How does a binder grip a surface where greasy side chains lie among acids and bases, with a helix running beside a β-strand? It must cover the nonpolar patches without stranding charges or backbone groups away from water. That is the problem posed by an HPF/RaiA family ribosome-associated protein from Silanimonas. All structures and binding outcomes here are computed predictions, and none comes from an experiment.

The target sequence is: MRIDLLHRHHPRHADLHDAVLRRALRLLGRVADRIEGLAVSVADLNGPKGGIDRQCQVGAKLRDGRMLHVRARSSEIGKAIDAALHKLSRRIVCDQQRRHSLRRHARSPADRAMATR

The starting binder, a nanobody, is: QVQLQESGGGLVQAGGSLRLSCTTSGFTSSLGILSWFRQAPGEEREFVGAIGRSTGSTDYADSVKGRFTISRDNAKNTFYLQMNSLKTEDTAVYYCAALDPISPSPLSILVIIYWGQGTQVTVSS

A model of the two together, with the target as the first chain:
């Protein structure tokens, strides 16, 4: 599995990189063989005003070529990351079930990956 | 290039304790994550816990929190899974795993996951 991590607003903090990687292993490890690539973006939406103002966005490129995107917000960045990754895990399982239903009409995964961009 | 070697598996009674070890080598940087996974027969591989190589920060699956502890000895390039209060549902093959960041850039880190061969843990009632 290849994981690409992208940071917005707080680049190059080693402990943030570490926290994202550990959480990705915890929340996506069982579906990691279905993921070709993962992009994680974190942001502080409101700055010093507080509230539910931390956002995590996650994009995933699946090995069958599809792209999934999820987001979550929380007052704490760790919880936003956890929620986004958990949502992605559920989407991968659900999307796999939908894909089985549509499989008799599907193009190859490579063709779909190229077509989506 | 990262190599992982597990030891310490075996048979233990419910309520007992067991300590697994994983010796590592071949990392390209001081960054990275060390982790334990497990797989029971017929089940998907399940995350158990992880520790940051440089930070020492840990995460655990909810099913093992409070019973399992991950620690490291960077001088020996070894990390451990201490398993206490074992239950029969903890029976599985345990794998150590490593994330090694190999192409860092200002905007992304490419990582590779390496797996050990696994060690059997059997918890009898």
């Amino acid at each position: 599995m290849r994981i690409d991590l992208l940071h917005r607003h707080h680049p190059r903090h080693a402990d943030l990189h570490d926290a994202v990687l550990r959480r990705a292993l915890r929340l996506l490890g069982r579906v990691a063989d279905r993921i070709e690539g993962l992009a994680v973006s974190v942001a502080d939406l409101n700055g010093p005003k507080g509230g539910i103002d931390r956002q995590c966005q996650v994009g995933a490129k699946l090995r069958d070529g599809r792209m999934l995107h999820v987001r979550a917000r929380s007052s704490e960045i760790g919880k936003a990351i956890d929620a986004a990754l958990h949502k992605l895990s559920r989407r991968i399982v659900c999307d796999q079930q939908r894909r089985h239903s549509l499989r008799r009409h599907a193009r190859s995964p490579a063709d779909r990956a190229m077509a989506t961009r | 290039q990262v190599q992982l070697q597990e030891s310490g598996g075996g048979l233990v009674q419910a309520g007992g304790s067991l300590r697994l070890s994983c010796t590592t080598s071949g990392f390209t940087s001081s960054l990275g994550i060390l982790s334990w996974f497990r797989q029971a027969p017929g089940e998907e591989r399940e995350f158990v816990g992880a520790i940051g190589r440089s930070t020492g920060s840990t995460d655990y699956a909810d099913s093992v929190k409070g019973r399992f502890t991950i620690s490291r000895d960077n001088a020996k390039n070894t990390f451990y899974l201490q398993m206490n209060s074992l239950k029969t549902e903890d029976t599985a093959v345990y794998y150590c795993a490593a994330l090694d960041p190999i192409s860092p850039s200002p905007l992304s880190i490419l990582v590779i996951i390496y797996w050990g061969q696994g060690t059997q843990v059997t918890v009898s009632s």

Residues are numbered sequentially along each chain, not by an antibody scheme. Each mutant is made from, and compared with, the best design so far, called the incumbent. The first incumbent is the starting nanobody, which cannot be placed reliably on the target.

What does R53->K + I113->P do, with one mutation in CDR2 and one in CDR3? The pair is predicted to be harmful and is dropped. Neither design has a dependable pose, so contacts cannot explain the result. Lysine preserves the positive charge, whereas proline removes a backbone hydrogen-bond donor and restricts the loop, making it the likelier suspect.

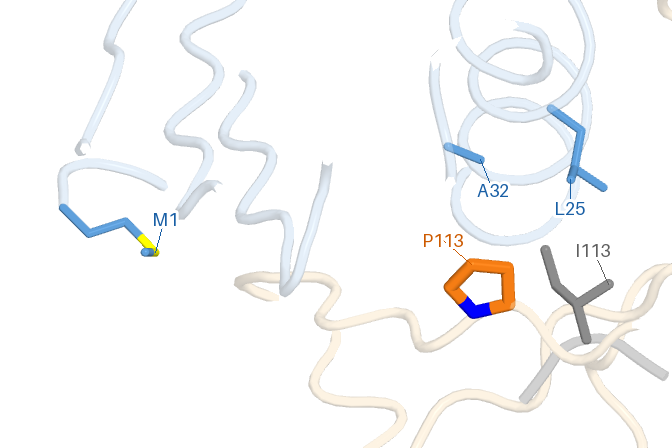
I113->P is shown with target M1, L25 and A32, with the old side chain gray, the new one orange and target residues blue. Only one of the repeated predictions is pictured each time, with dashes for its possible hydrogen bonds; the description keeps to bonds found in a majority of the models.

How does CDR1 respond to I33->R + S35->R? This mutant is predicted to be harmful and is set aside. There is still no trustworthy interface to read, though two long, positive side chains so close together may be hard to accommodate.

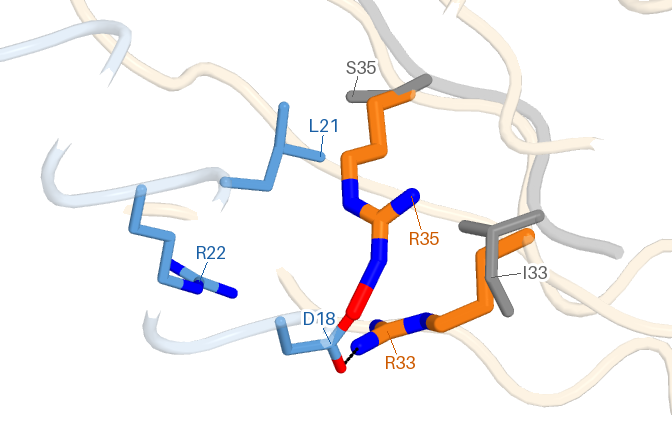
I33->R + S35->R is shown with target D18, L21 and R22, the old binder laid onto the new pose.

What follows from I109->V + L110->I in CDR3? The prediction is that they are harmless but bring no gain, so the incumbent stays. In the mutant, V109 rests against target H17 and I110 against target R2. Both mutations exchange one aliphatic side chain for another, which may be why so little changes.

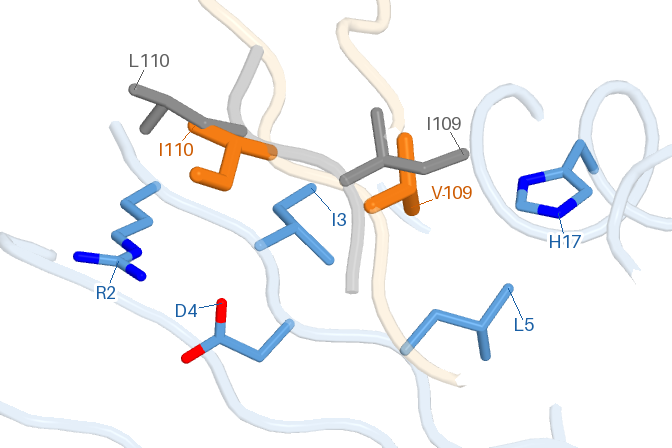
I109->V + L110->I appears with target R2, I3, D4, L5 and H17.

Does I51->Q in CDR2 matter? It is predicted to be harmless, leaving things about level, and is not kept. A polar amide replaces a branched hydrocarbon, but with neither version docked convincingly, the contacts offer no explanation.

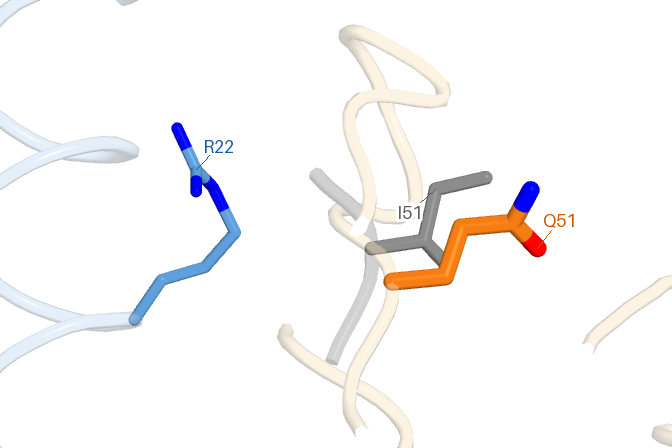
I51->Q is drawn beside target R22.

What happens with L107->N + I113->L in CDR3? Together they are predicted to be helpful, and the mutant becomes the incumbent. A definite pose emerges: the backbone of N107 hydrogen-bonds to that of target L5, while L113 grazes target L25 and A32. Because that bond uses the main chain, asparagine may act through loop shape, or by replacing an exposed greasy group. Neither mutation can be credited alone.

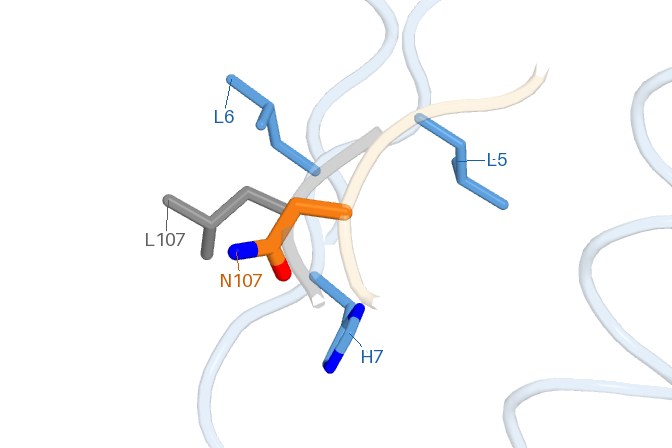
L107->N is shown with target L5, L6 and H7.

How does S35->F + I51->L + D59->E fare across CDR1 and CDR2? It is predicted to be very harmful, and the defined pose disappears. In the incumbent, S35 lies against target L25, I51 brushes target R22, and D59 forms a salt bridge with that same arginine. Phenylalanine may crowd the helix, and glutamate's extra carbon may misplace the charge, but the effects cannot be separated.

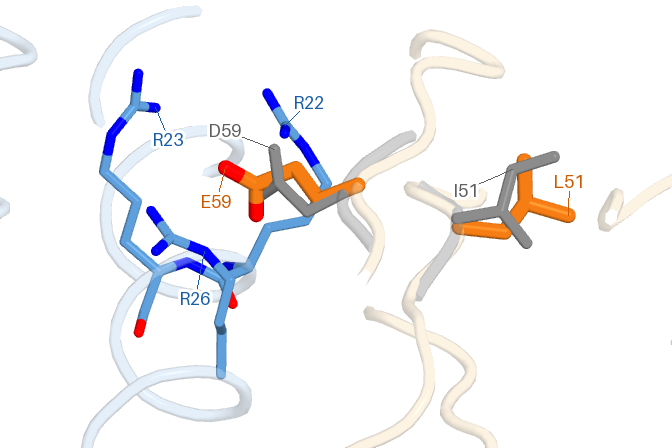
D59->E and I51->L appear with target R22, R23 and R26, the mutant laid onto the earlier design's pose.

What is the effect of L99->N in CDR3? This mutation is predicted to be strongly harmful. L99 sits against target L21 and L25, two leucines one helical turn apart, and with asparagine the binder no longer docks reliably. Since asparagine is similar in size but polar, this patch probably needs a hydrophobic partner.

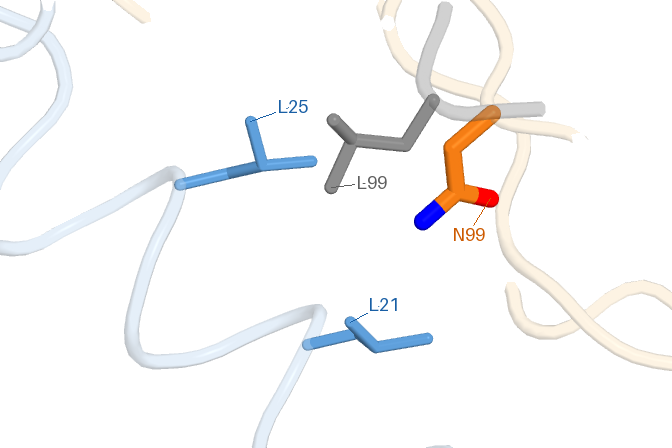
L99->N is drawn with target L21 and L25.

And what of I33->V in CDR1? It is predicted to be very helpful and is carried forward. Valine touches target L21, R22 and L25 just as isoleucine does, but the pose shifts. Framework residues F37 and R45 now reach target A32 and D33, respectively, and binder I109 meets target L21. CDR3 gives up contacts near the target's N-terminus: the S108 hydrogen bond to D4, the I109 backbone bond to I3 and the V111 packing against I3. Removing one carbon plausibly lets the binder settle differently against the helix and engage more of its framework.

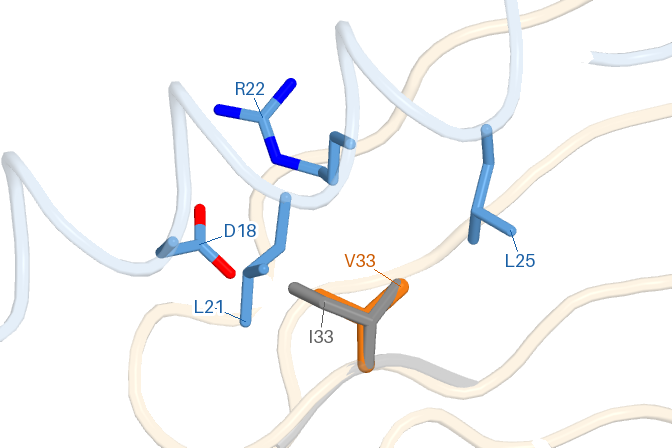
I33->V is shown with target D18, L21, R22 and L25, the old binder laid onto the new pose.

What comes of G32->K + T55->F, in CDR1 and CDR2? The combination is predicted to be severely harmful. T55 hydrogen-bonds to target D18 and lies against target D15 and D18, while G32 skims the latter. Neither replacement holds a steady contact. Binder R53 picks up a salt bridge to target D18, but V33 loses target L25 and I109 loses target L21. A hydroxyl probably suits this acidic stretch better than a phenyl ring, although lysine may share the blame.

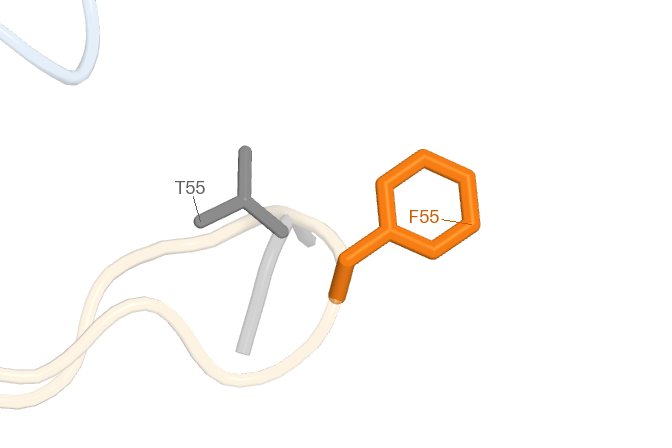
T55->F is shown with the old binder laid onto the new pose and no target residue near enough to draw.

Where does I112->K in CDR3 lead? The mutation is predicted to be harmful. I112 only brushes target E36 and G37, and lysine finds no lasting partner despite the nearby glutamate. Its neighbor L113 also loses its packing against target A32. An opposite charge nearby does not guarantee a salt bridge, and lysine may unsettle this end of the loop.

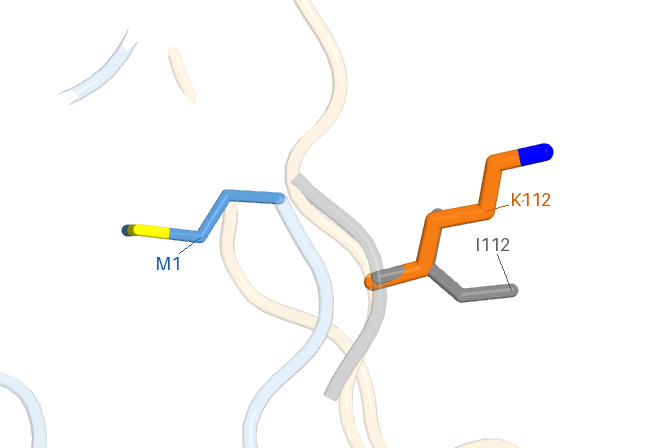
I112->K appears with target M1, the old binder laid onto the new pose.

How does the isomer swap L99->I turn out? It is predicted to be very harmful. Isoleucine keeps target L25 but loses target L21, and the pose shifts. Binder F37 and R45 leave target A32 and D33, while the backbone of I109 switches from target V40 back to target I3. Taken with the asparagine mutant, this suggests that position 99 needs leucine's shape as well as its hydrophobicity.

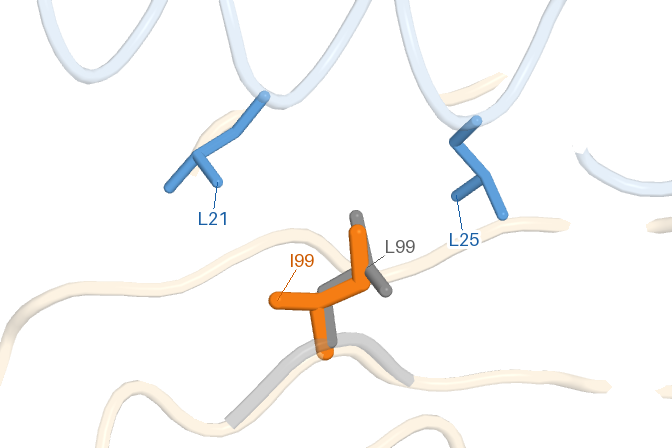
L99->I is shown with target L21 and L25, the old binder laid onto the new pose.

What results from S57->R + I109->V + V111->A, spanning CDR2 and CDR3? The set is predicted to be helpful, and all three enter the incumbent. R57, like serine, only grazes target D18 and R22. V109 retains packing with target H17 and L21 and the backbone bond to target V40. A111 stops packing against target L38 but keeps its backbone bond there and its contact with target L21. Binder S108 gains a backbone hydrogen bond to target H17. Smaller side chains may seat the loop more comfortably, though no mutation is isolated here.

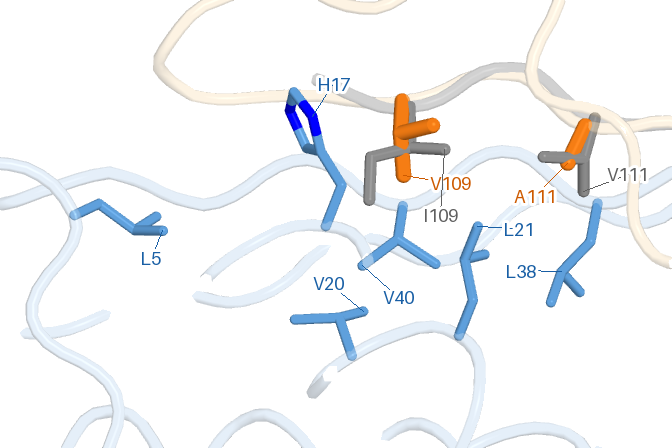
I109->V and V111->A are drawn with target L5, H17, V20, L21, L38 and V40.

What should be expected of A50->Y + A111->S, in CDR2 and CDR3? They are predicted to be strongly harmful. A50 lightly touches target R22 and L25, whereas tyrosine presses against R22 and hydrogen-bonds to it. That arginine loses its contact with binder V33 and its salt bridge with binder D59, which pairs instead with target R26 in place of binder D62. S111 keeps the backbone bond to target L38 but loses target L21. The new hydrogen bond seems a poor trade for the disturbed salt bridges and nonpolar packing.

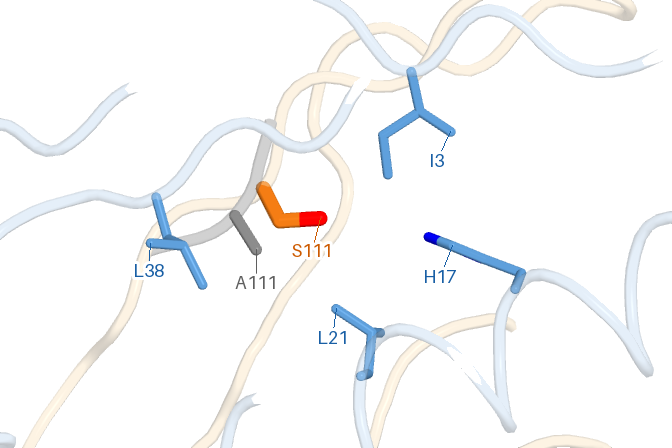
A111->S is shown with target I3, H17, L21 and L38.

How does CDR3 take P104->Q + S108->H + I112->H? The mutant is predicted to be very harmful, and it docks differently. In the incumbent, P104 brushes target H17, S108 bonds to that histidine and lies against target S41, and I112 skims target E36 and G37. Afterward, H108 bonds to target D4 and touches target L6, Q104 merely grazes target L6, H7 and R8, and H112 grazes target H69. Losing proline's rigidity or enlarging the serine could each disrupt the loop's fit.

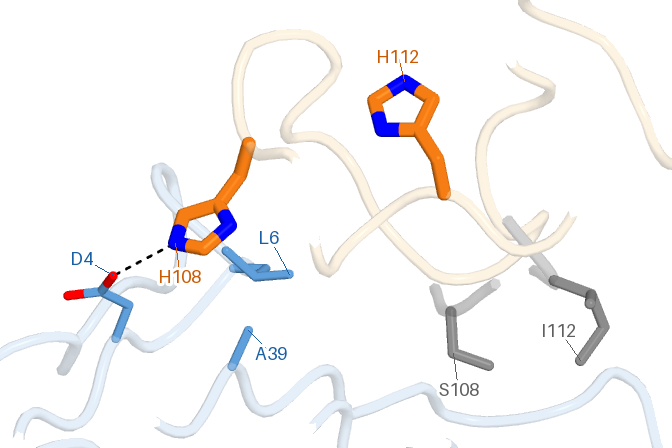
S108->H and I112->H appear with target D4, L6 and A39, the old binder laid onto the new pose.

What does I51->Y + L99->F + N107->R bring to CDR2 and CDR3? It is predicted to be harmful. Y51 loses isoleucine's faint contact with target R22. F99 still covers target L21 and L25 and adds target I3, while R107 trades asparagine's backbone bond with target V42 for one with target H7. As the pose shifts, binder F37 and R45 lose target A32 and D33. The larger side chains may favor the N-terminal contacts at the framework's expense.

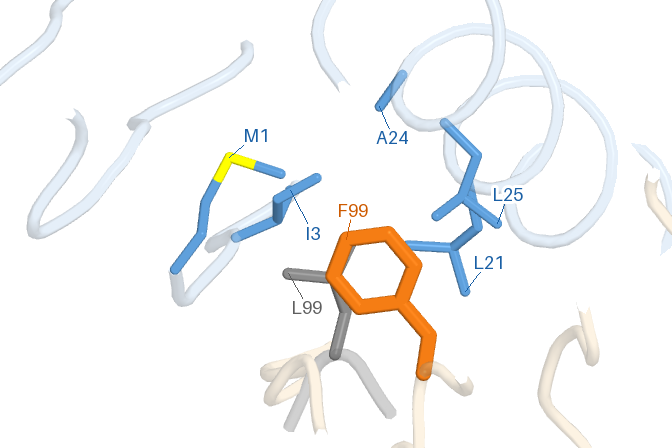
L99->F is drawn with target M1, I3, L21, A24 and L25.

How do L31->G + P104->S + A111->V, in CDR1 and CDR3, compare with the incumbent? These mutations are predicted to be harmful. Glycine gives up leucine's contact with target A14, while S104 grazes target H17 as proline does. V111 keeps target L21, but its backbone pairs with target I3 instead of L38, and the shifted pose again loses the F37 and R45 contacts with target A32 and D33. Valine pairs with target L38 in an earlier incumbent, so it need not be the sole cause.

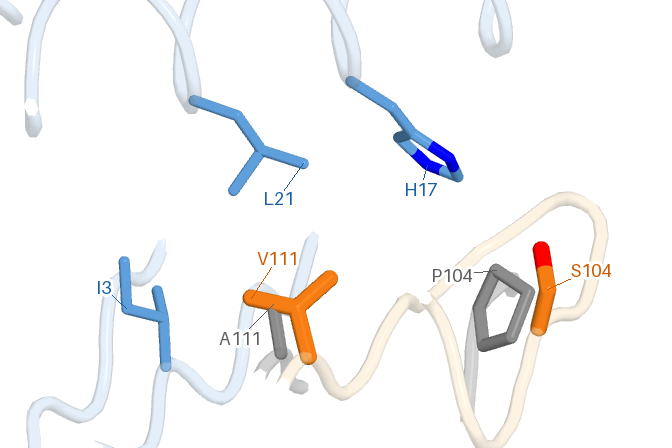
A111->V and P104->S are shown with target I3, H17 and L21, the old binder laid onto the new pose.

What is the outcome of S35->D + I112->L, in CDR1 and CDR3? The pair is predicted to be harmful. Aspartate lies against target L25, which serine only brushes, and binder V33 loses that leucine. L112 skims target E36 and G37 as before, but L113 loses target A32. New contacts, including binder E44 with target R30, do not compensate. Placing a carboxylate against a hydrophobic patch is a plausible cost, though it is not tested alone.

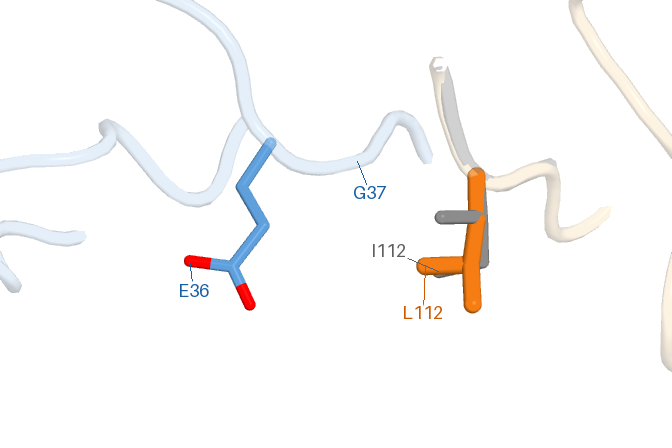
I112->L is drawn with target E36 and G37.

The best design overall carries I33->V + S57->R + L107->N + I109->V + V111->A + I113->L. It has a confidently modelled interface and is predicted to bind far better than the start.

Its sequence is: QVQLQESGGGLVQAGGSLRLSCTTSGFTSSLGVLSWFRQAPGEEREFVGAIGRSTGRTDYADSVKGRFTISRDNAKNTFYLQMNSLKTEDTAVYYCAALDPISPSPNSVLAILYWGQGTQVTVSS

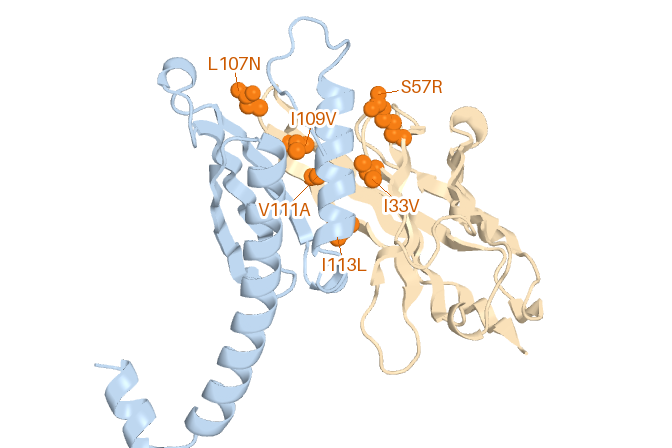
The whole final complex is shown with the target pale blue, the binder pale orange and side chains that differ from the start as orange spheres.

What, then, does this target want from a binder? The predictions favor closely fitted hydrophobic cover for target L21 and L25, with valine at binder position 33 and leucine at 99, the two choices best supported by single mutations. Framework F37, F47, R45 and W115 extend the contact from target L25 to D33.

They also favor a CDR3 whose backbone runs along the target's strand, with N107, V109, A111 and L113 bonding to target V42, V40, L38 and E36, respectively. Compact nonpolar side chains at 109 and 111 face target L21. Around this core, binder T55 offers a hydrogen bond to target D18, binder S105 and S108 bond to target H17, and binder D59 and D62 meet the charges of target R22 and R26.

The predictions disfavor asparagine or isoleucine at binder position 99 and lysine at 112. Less certainly, because those mutations come in combinations, they disfavor bulk or charge at 35 and aromatic rings at 50 and 55. They also weigh against changes that draw CDR3 toward the target's N-terminus while lifting the framework away, even when new contacts form.